# Substitutions in a minibinder against an AIG2-like domain protein

The binder covers a surface of loops and adjoining strands, rich in aromatic side chains and lysines, on a gamma-glutamylcyclotransferase AIG2-like domain-containing protein. Every structure and every judgment of binding here comes from prediction, not measurement.

Target sequence: MKPYKIIKPFNMRSKPKFKHPDGIIIYGTILDEIEIEHGNPKGKFYKYLVQEILYDDGNKEFRFCYYYINFSNPKPYWIFGQYALTITKTELKELINMMKEKGWI

Starting design, a 90-residue helical minibinder: QSLEGLIEEFALDMATVISSPEYDPEDTAEILQFVFPEISPEVLRAFREFVRRFKARGLEGREGIEEAAREFLRFLRANGLEEAFRRLLQ

Backbone model:
Amino acid sequence: MKPYKIIKPFNMRSKPKFKHPDGIIIYGTILDEIEIEHGNPKGKFYKYLVQEILYDDGNKEFRFCYYYINFSNPKPYWIFGQYALTITKTELKELINMMKEKGWI
Amino acid sequence: QSLEGLIEEFALDMATVISSPEYDPEDTAEILQFVFPEISPEVLRAFREFVRRFKARGLEGREGIEEAAREFLRFLRANGLEEAFRRLLQ
């Protein structure tokens, strides 16, 4: 399914890729994802995602990313946002622990 | 929301698609055809070439999106698509 009307099931999308600093590109597979919704249902509207990705080199990471749609457009379509954070389980646990220590969560 | 503002926002959104590694030229062309269902095959082919050439330049991030938006606006005007977009709002 094209990204312009609906967001495809995660197993039918383009494979995520990671470009190493040395220029090597590694592709991955989205194993699962979770989402929350944010924004204006009559304007700019977002799906905030966390995706579990298994890269072809065997590494598993979580990608924090989003889709958005502008319902003000005459022909609204979903867009994968340009900014994403990819992080390992250990790194995420470390950050979550630090946030708890600060009382943020 | 002004008409000029809507066209500019459309251009920035398409620039995000054009610049994104998540979308190849066929994906971007399919979105353009969805927005403009009467687009001629010649204009759509020209758009695919525009996207391929832009991606070959390797521009990334905010500067890449801003450049893609300017070039895409020029593409819209050159191919009558700015007027087609105005008609869609009516």
């Amino acid at each position: 399914m094209k990204p312009y009307k609906i967001i495809k099931p995660f197993n039918m999308r383009s494979k995520p890729k990671f470009k190493h600093p040395d220029g090597i590109i590694i592709y991955g597979t989205i194993l699962d994802e979770i989402e929350i919704e944010h924004g204006n249902p009559k304007g700019k509207f977002y799906k905030y995602l966390v995706q579990e990705i298994l890269y072809d080199d065997g590494n598993k990471e979580f990608r924090f990313c989003y889709y958005y749609i502008n319902f003000s457009n005459p022909k609204p379509y979903w867009i994968f946002g340009q900014y994403a954070l990819t992080i390992t389980k250990t790194e995420l646990k470390e950050l979550i622990n630090m946030m708890k220590e600060k009382g943020w969560i | 929301q002004s008409l000029e503002g809507l066209i500019e926002e459309f251009a920035l959104d398409m620039a995000t698609v054009i610049s994104s590694p998540e979308y190849d030229p066929e994906d971007t062309a399919e979105i353009l055809q969805f927005v403009f269902p009467e687009i001629s095959p010649e204009v759509l082919r020209a758009f695919r070439e525009f996207v391929r050439r832009f991606k070959a330049r390797g521009l990334e991030g905010r500067e890449g999106i801003e450049e893609a938006a300017r070039e895409f606006l020029r593409f819209l005007r050159a191919n009558g698509l700015e007027e087609a977009f105005r008609r869609l709002l009516q």

Most starting contacts fall between target Tyr68 and Gln82. The binder's first helix lies against target Ile79, the following loop meets target Phe80, and the second helix spans target Tyr4, Lys75 and Tyr77. The fourth and fifth helices reach target Gln82 and Pro74, respectively. Each round alters the working design, the best so far, and is compared with it. Residues belong to the binder unless marked as the target's.

Round 1. Phenylalanine in place of Asp13 and lysine in place of Val17 give a large predicted loss. In the first helix, Asp13 forms a salt bridge with target Lys44 and a hydrogen bond with target Tyr68, and both original residues rest on target Ile79. The variant cannot be placed reliably. Removing the acid while bringing a positive charge to a hydrophobic contact may be responsible.

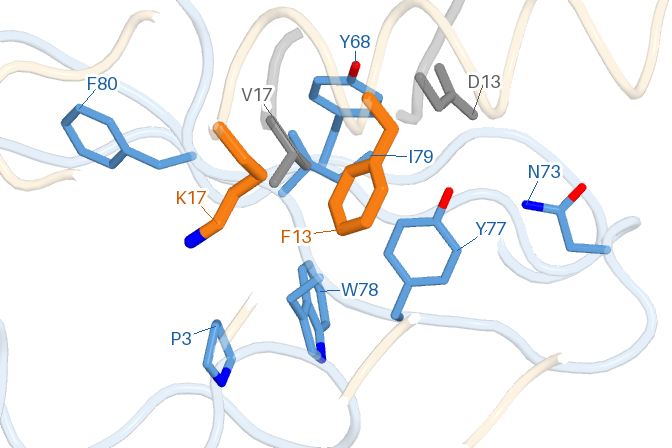
Phe13 and Lys17 overlaid on the earlier pose near target Tyr68 and Ile79, with old side chains gray, new ones orange and target residues blue. Here and below, any dashes link polar atoms that lie close in one sampled model; the text goes by what most predictions agree on, which may be fewer bonds.

Round 2. With histidine in place of Tyr23 and alanine in place of Ile31, predicted binding is much weaker. Tyr23, in the loop, lies against target Phe80 and hydrogen-bonds to its backbone, while Ile31 in the second helix touches target Tyr4 and Tyr77. No dependable complex emerges, perhaps because the smaller side chains cannot reach these partners.

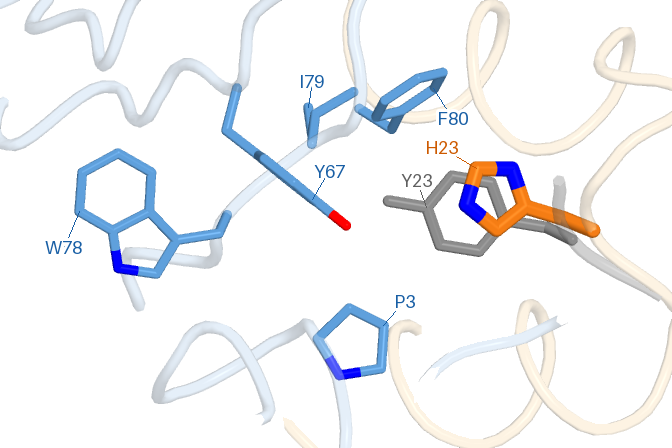
Histidine at position 23, overlaid on the earlier pose near target Tyr67 and Phe80.

Round 3. Tyrosine in place of Phe34 and threonine in place of Ile65 bring a predicted gain. Tyr34 retains contact with target Tyr4 and Lys75 and adds hydrogen bonds to the backbone of target Pro3 and Pro76. In the fourth helix, Thr65 hydrogen-bonds to target Gln82, which isoleucine only touches. Either new hydroxyl could help by pairing with polar groups, although Phe10 and Met14 loosen from target Tyr77. Both substitutions enter the working design.

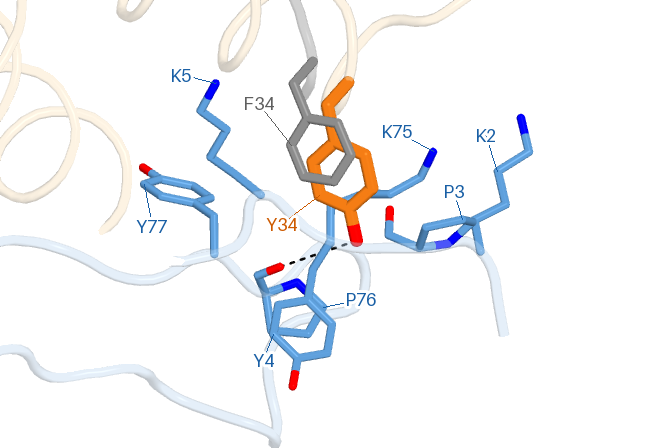
Tyrosine in place of Phe34, among target Pro3, Tyr4, Lys75 and Pro76.

Round 4. Glutamine in place of Phe10 and aspartate in place of Glu22 weaken predicted binding. Position 10 only grazes the target before and after. Asp22 keeps the contacts with target Ser14 and Phe80 and adds a hydrogen bond to target Tyr67, while Leu88 leaves target Pro74. These mixed changes do not clearly explain the loss.

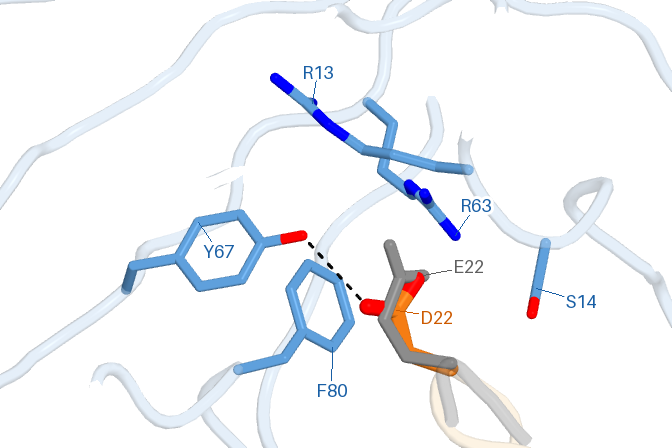
Aspartate in place of Glu22, near target Ser14, Arg63, Tyr67 and Phe80.

Round 5. For methionine in place of Tyr34 and leucine in place of Val35, the result is a predicted loss. Met34 touches target Tyr4 and Tyr77 but lacks tyrosine's hydrogen bonds to target Pro3 and Pro76. Leu35 gains a backbone hydrogen bond to target Lys75 and gives up target Tyr77. Leu88 and Leu89 also leave target Pro74, suggesting that the disturbance extends to the fifth helix.

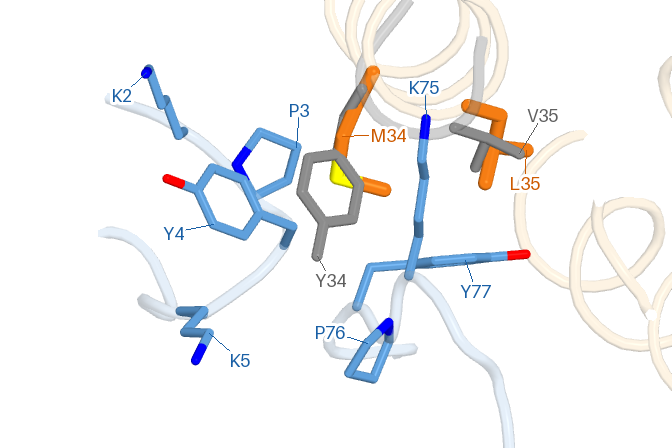
Methionine at 34 and leucine at 35, beside target Tyr4, Lys75 and Tyr77.

Round 6. Valine in place of Tyr23 and phenylalanine in place of Ile31 make predicted binding far weaker, leaving the binder's placement uncertain. Valine cannot reproduce tyrosine's reach toward the backbone of target Phe80. Phenylalanine may also be too bulky where Ile31 meets target Lys5 and Tyr77.

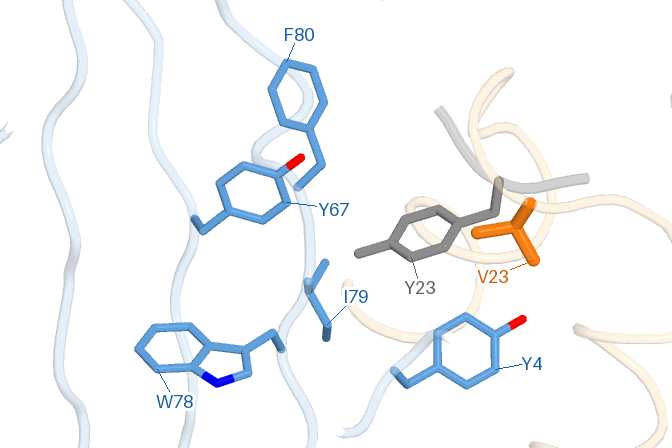
Valine in place of Tyr23, with target Tyr67, Trp78 and Phe80.

Round 7. With threonine in place of Ile31 and methionine in place of Leu88, predicted binding is stronger. Thr31 keeps target Tyr77 but releases target Lys5, and Met88 keeps target Pro74 but releases target Lys75. Elsewhere, Asp27 gains a hydrogen bond to target Ser14 as Glu22 loses its own, and Glu30 gains a salt bridge with target Lys8. The benefit may therefore be indirect, through better seating of the second helix. Both substitutions are carried forward.

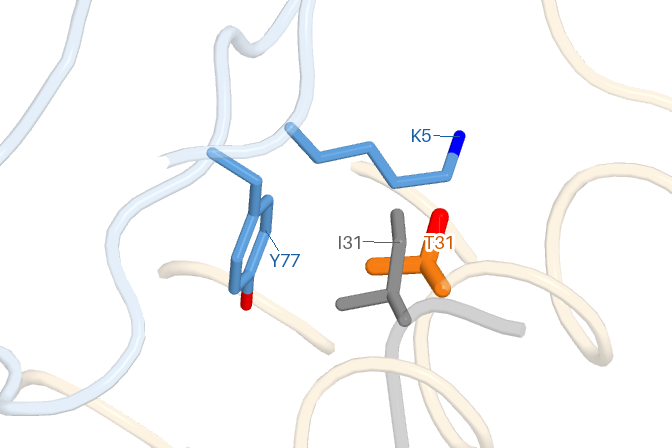
Threonine in place of Ile31, beside target Lys5 and Tyr77.

Round 8. Serine in place of Asp24 and isoleucine in place of Thr65 produce a predicted loss. Position 24 gives up only a glancing contact with target Ser14, whereas position 65 trades its hydrogen bond to target Gln82 for simple packing. Glu22 loses its salt bridge with target Arg63, and Asp27 its links to target Lys8 and Ser14. This agrees with round 3 in favoring threonine, though neither round isolates it.

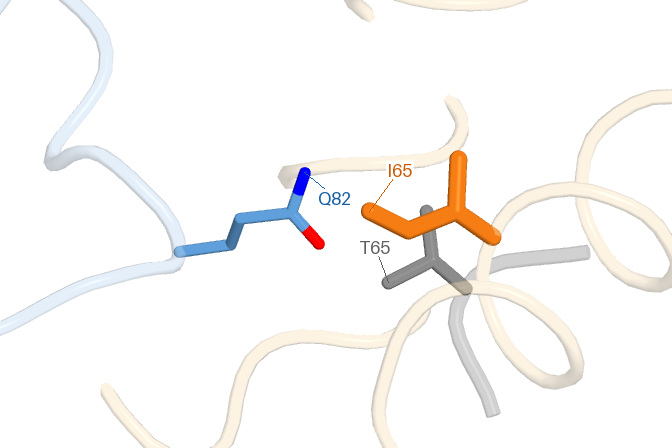
Isoleucine in place of Thr65, next to target Gln82.

Round 9. Alanine in place of Asp27 and serine in place of Thr65 lead to a large predicted loss, with no trustworthy model of the complex. Alanine removes the carboxylate that serves target Lys8 and Ser14. Serine could in principle still bond to target Gln82, which casts suspicion on position 27, but threonine's methyl group may matter too.

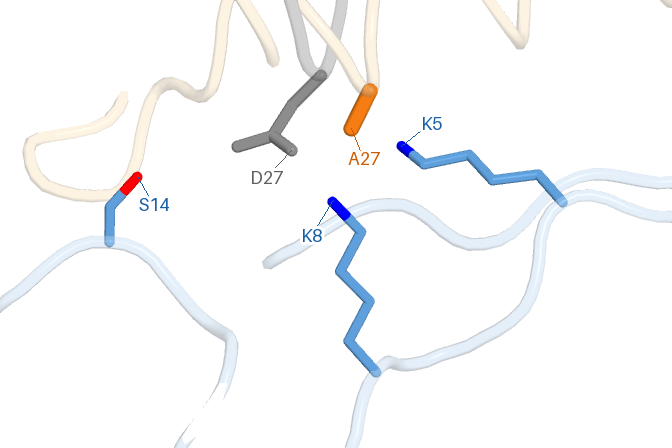
Alanine in place of Asp27, with target Lys5, Lys8 and Ser14.

Round 10. Phenylalanine in place of Tyr23 and alanine in place of Glu30 greatly weaken predicted binding. Phe23 sits against target Tyr67, Ile79 and Phe80 but has no hydroxyl for the backbone hydrogen bond. Ala30 touches target Tyr4 instead of pairing with target Lys8. Glu9 and Asp13 also lose hydrogen bonds to target Asn70. The added nonpolar contact apparently cannot replace the polar links.

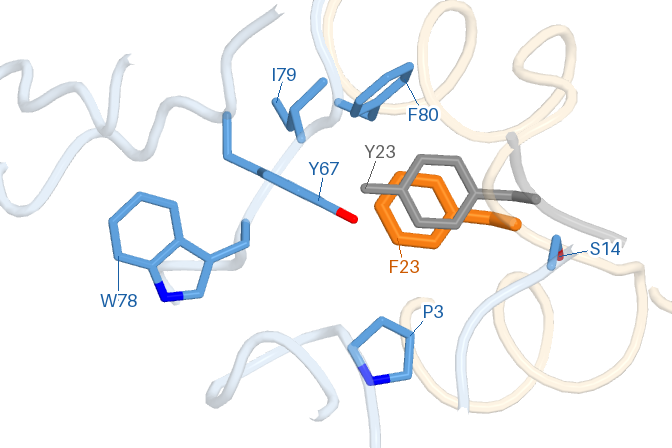
Phenylalanine in place of Tyr23, among target Tyr67, Ile79 and Phe80.

Round 11. With histidine in place of Gln33 and glutamate in place of Thr65, the predicted loss is large. Position 33 has no lasting target contact in either form, and Glu65 still hydrogen-bonds to target Gln82, so local contacts do not explain the result. Farther away, Glu22 and Asp27 lose their salt bridges with target Arg63 and Lys8.

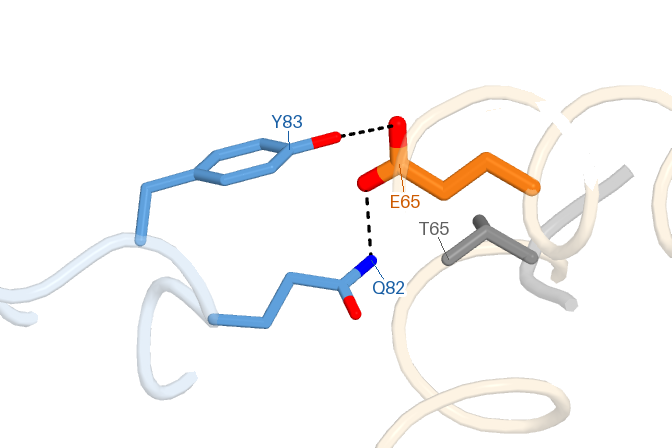
Glutamate in place of Thr65, near target Gln82 and Tyr83.

Round 12. Proline in place of Asp13 and glutamine in place of Tyr34 leave predicted binding much weaker and the bound arrangement unresolved. In the working design, Asp13 hydrogen-bonds to target Tyr68 and Asn70, and Tyr34 bonds to the backbone of target Pro3, Tyr4, Lys5 and Pro76. Proline probably distorts the first helix, while glutamine removes the ring that bridges these target loops.

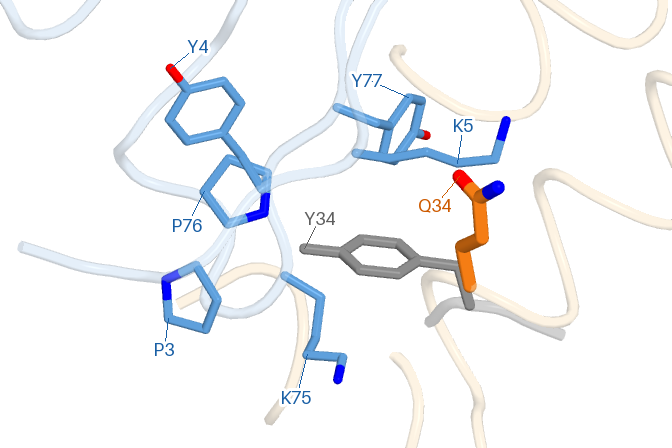
Glutamine at position 34, overlaid on the earlier pose near target Tyr4 and Pro76.

Round 13. Asparagine in place of Glu30 and lysine in place of Leu89 yield a large predicted loss. Neutral Asn30 forfeits the salt bridge with target Lys8 and merely brushes target Tyr4. Lys89 stays on target Pro74 and adds a hydrogen bond to the backbone of target Ser72. Glu22 also loses its pairing with target Arg63, so the missing salt bridges plausibly outweigh the addition.

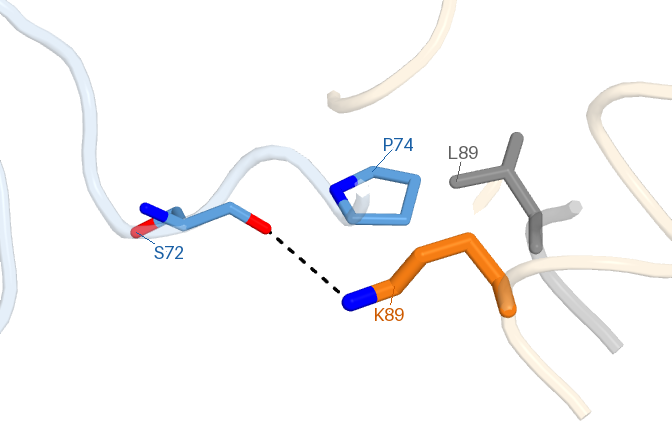
Lysine in place of Leu89, beside target Ser72 and Pro74.

Round 14. With valine in place of both Phe10 and Tyr34, predicted binding falls sharply. Val10 makes firmer contact with target Asn73, but Val34 retains only packing against target Tyr4 and Lys5, without any of tyrosine's hydrogen bonds. Neighboring Val35 loses target Lys75. Valine at position 34 seems too short to engage both target loops.

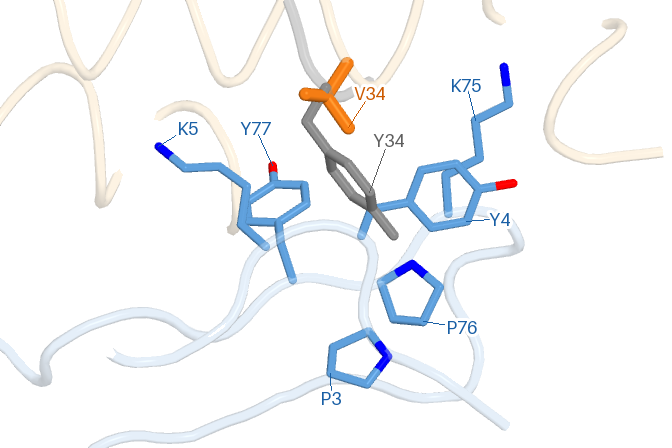
Valine in place of Tyr34, with target Tyr4, Lys5 and Lys75.

Round 15. Phenylalanine in place of Glu9 and isoleucine in place of Thr31 give weaker predicted binding. Phe9 lies against target Asn70 but no longer hydrogen-bonds to it, while position 31 touches target Tyr77 either way. Asp13 loses its bond to target Tyr68, and Tyr34 its bond to target Lys5. Either the missing acid or the return to isoleucine could be responsible.

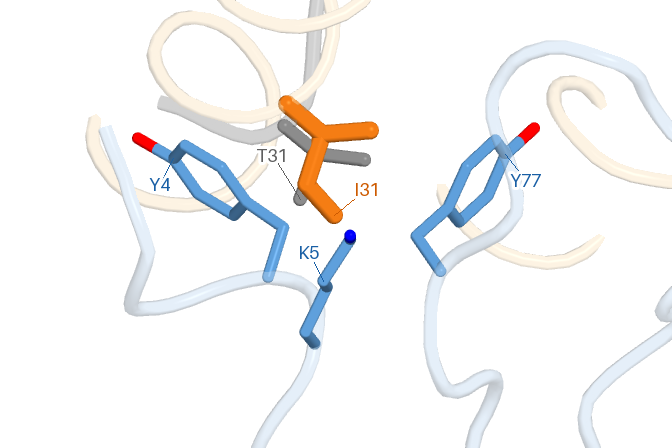
Isoleucine in place of Thr31, near target Tyr4, Lys5 and Tyr77.

Round 16. Isoleucine in place of Thr16 and alanine in place of Val35 cause a large predicted loss. Position 16 shifts its contact from target Ile79 to target Gln82. Ala35 scarcely reaches target Lys75, whereas valine covers both that residue and target Tyr77. Asp27 and Glu30 lose their links to target Ser14 and Lys8, respectively, which suggests a less secure second helix.

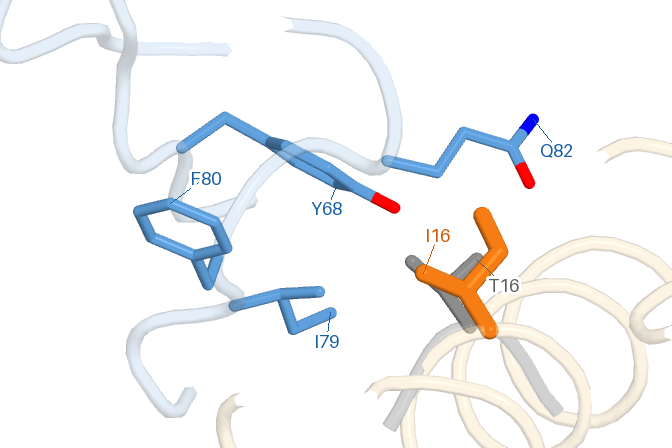
Isoleucine in place of Thr16, near target Ile79 and Gln82.

Round 17. Tyrosine in place of both Phe10 and Phe85 makes predicted binding much weaker. Tyr10 takes up contact with target Asn73 and Pro74, the former partners of Phe85, and Tyr85 makes no consistent target contact. Asp13 loses its hydrogen bonds to target Tyr68 and Asn70. Added hydroxyls may fit poorly where the first and fifth helices meet this loop.

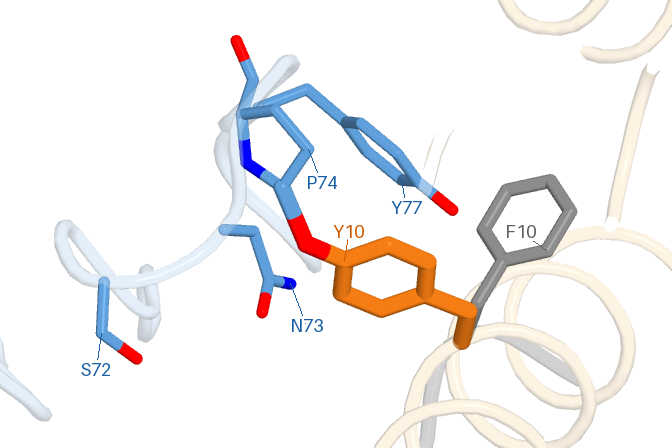
Tyrosine in place of Phe10, beside target Asn73, Pro74 and Tyr77.

Round 18. Tryptophan in place of Asp27 and valine in place of Tyr34 result in a large predicted loss. The variant has no convincing placement, so its contacts are unknown. Tryptophan cannot form aspartate's salt bridge with target Lys8, and valine lacks tyrosine's ring and hydroxyl, so both may contribute.

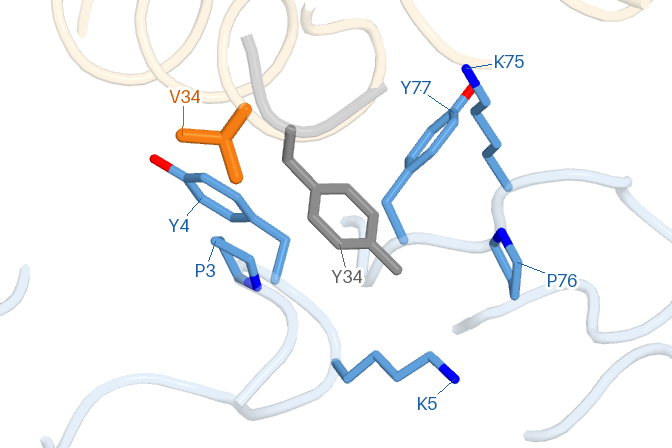
Valine in place of Tyr34, with target Pro3, Tyr4, Pro76 and Tyr77.

The best design is the one from round 7, which carries Thr31, Tyr34, Thr65 and Met88. Its predicted binding is much stronger than that of the starting design, and its interface is modelled with confidence.

Final sequence: QSLEGLIEEFALDMATVISSPEYDPEDTAETLQYVFPEISPEVLRAFREFVRRFKARGLEGREGTEEAAREFLRFLRANGLEEAFRRMLQ

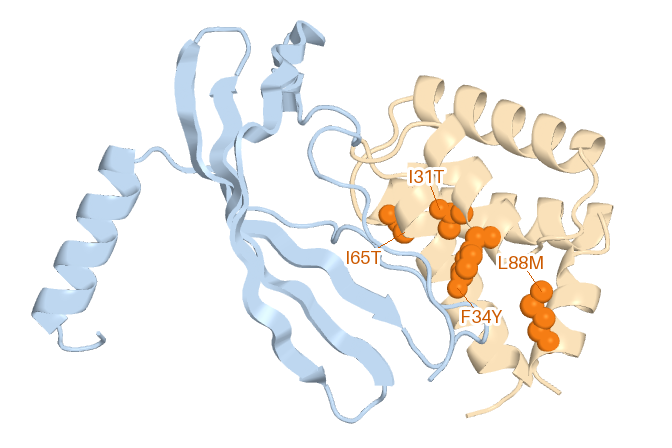
The final complex, with the target pale blue, the binder pale orange and side chains that differ from the start as orange spheres.

The predictions favor a binder that combines close packing with well-placed polar groups, although paired substitutions make each positional preference an inference. Tyrosine suits positions 23 and 34, offering a ring and a hydroxyl to target Phe80 and to the target loops around Tyr4 and Pro76. Threonine is favored at 31, against target Tyr77, and at 65, opposite target Gln82. Acids suit positions 22, 27 and 30, facing target Arg63 and Lys8, and positions 9 and 13, facing target Asn70 and Tyr68. Compact side chains at 16, 17 and 35 cover target Ile79, Lys75 and Tyr77, while hydrophobic ones at 85, 88 and 89 cover target Pro74.

The predictions disfavor shrinking either tyrosine, removing the interface acids, resizing Val35 or putting proline in the first helix. Extra hydroxyls at 10 and 85 together also fare poorly, and a new hydrogen bond offers no net predicted gain in several variants that lose established contacts elsewhere.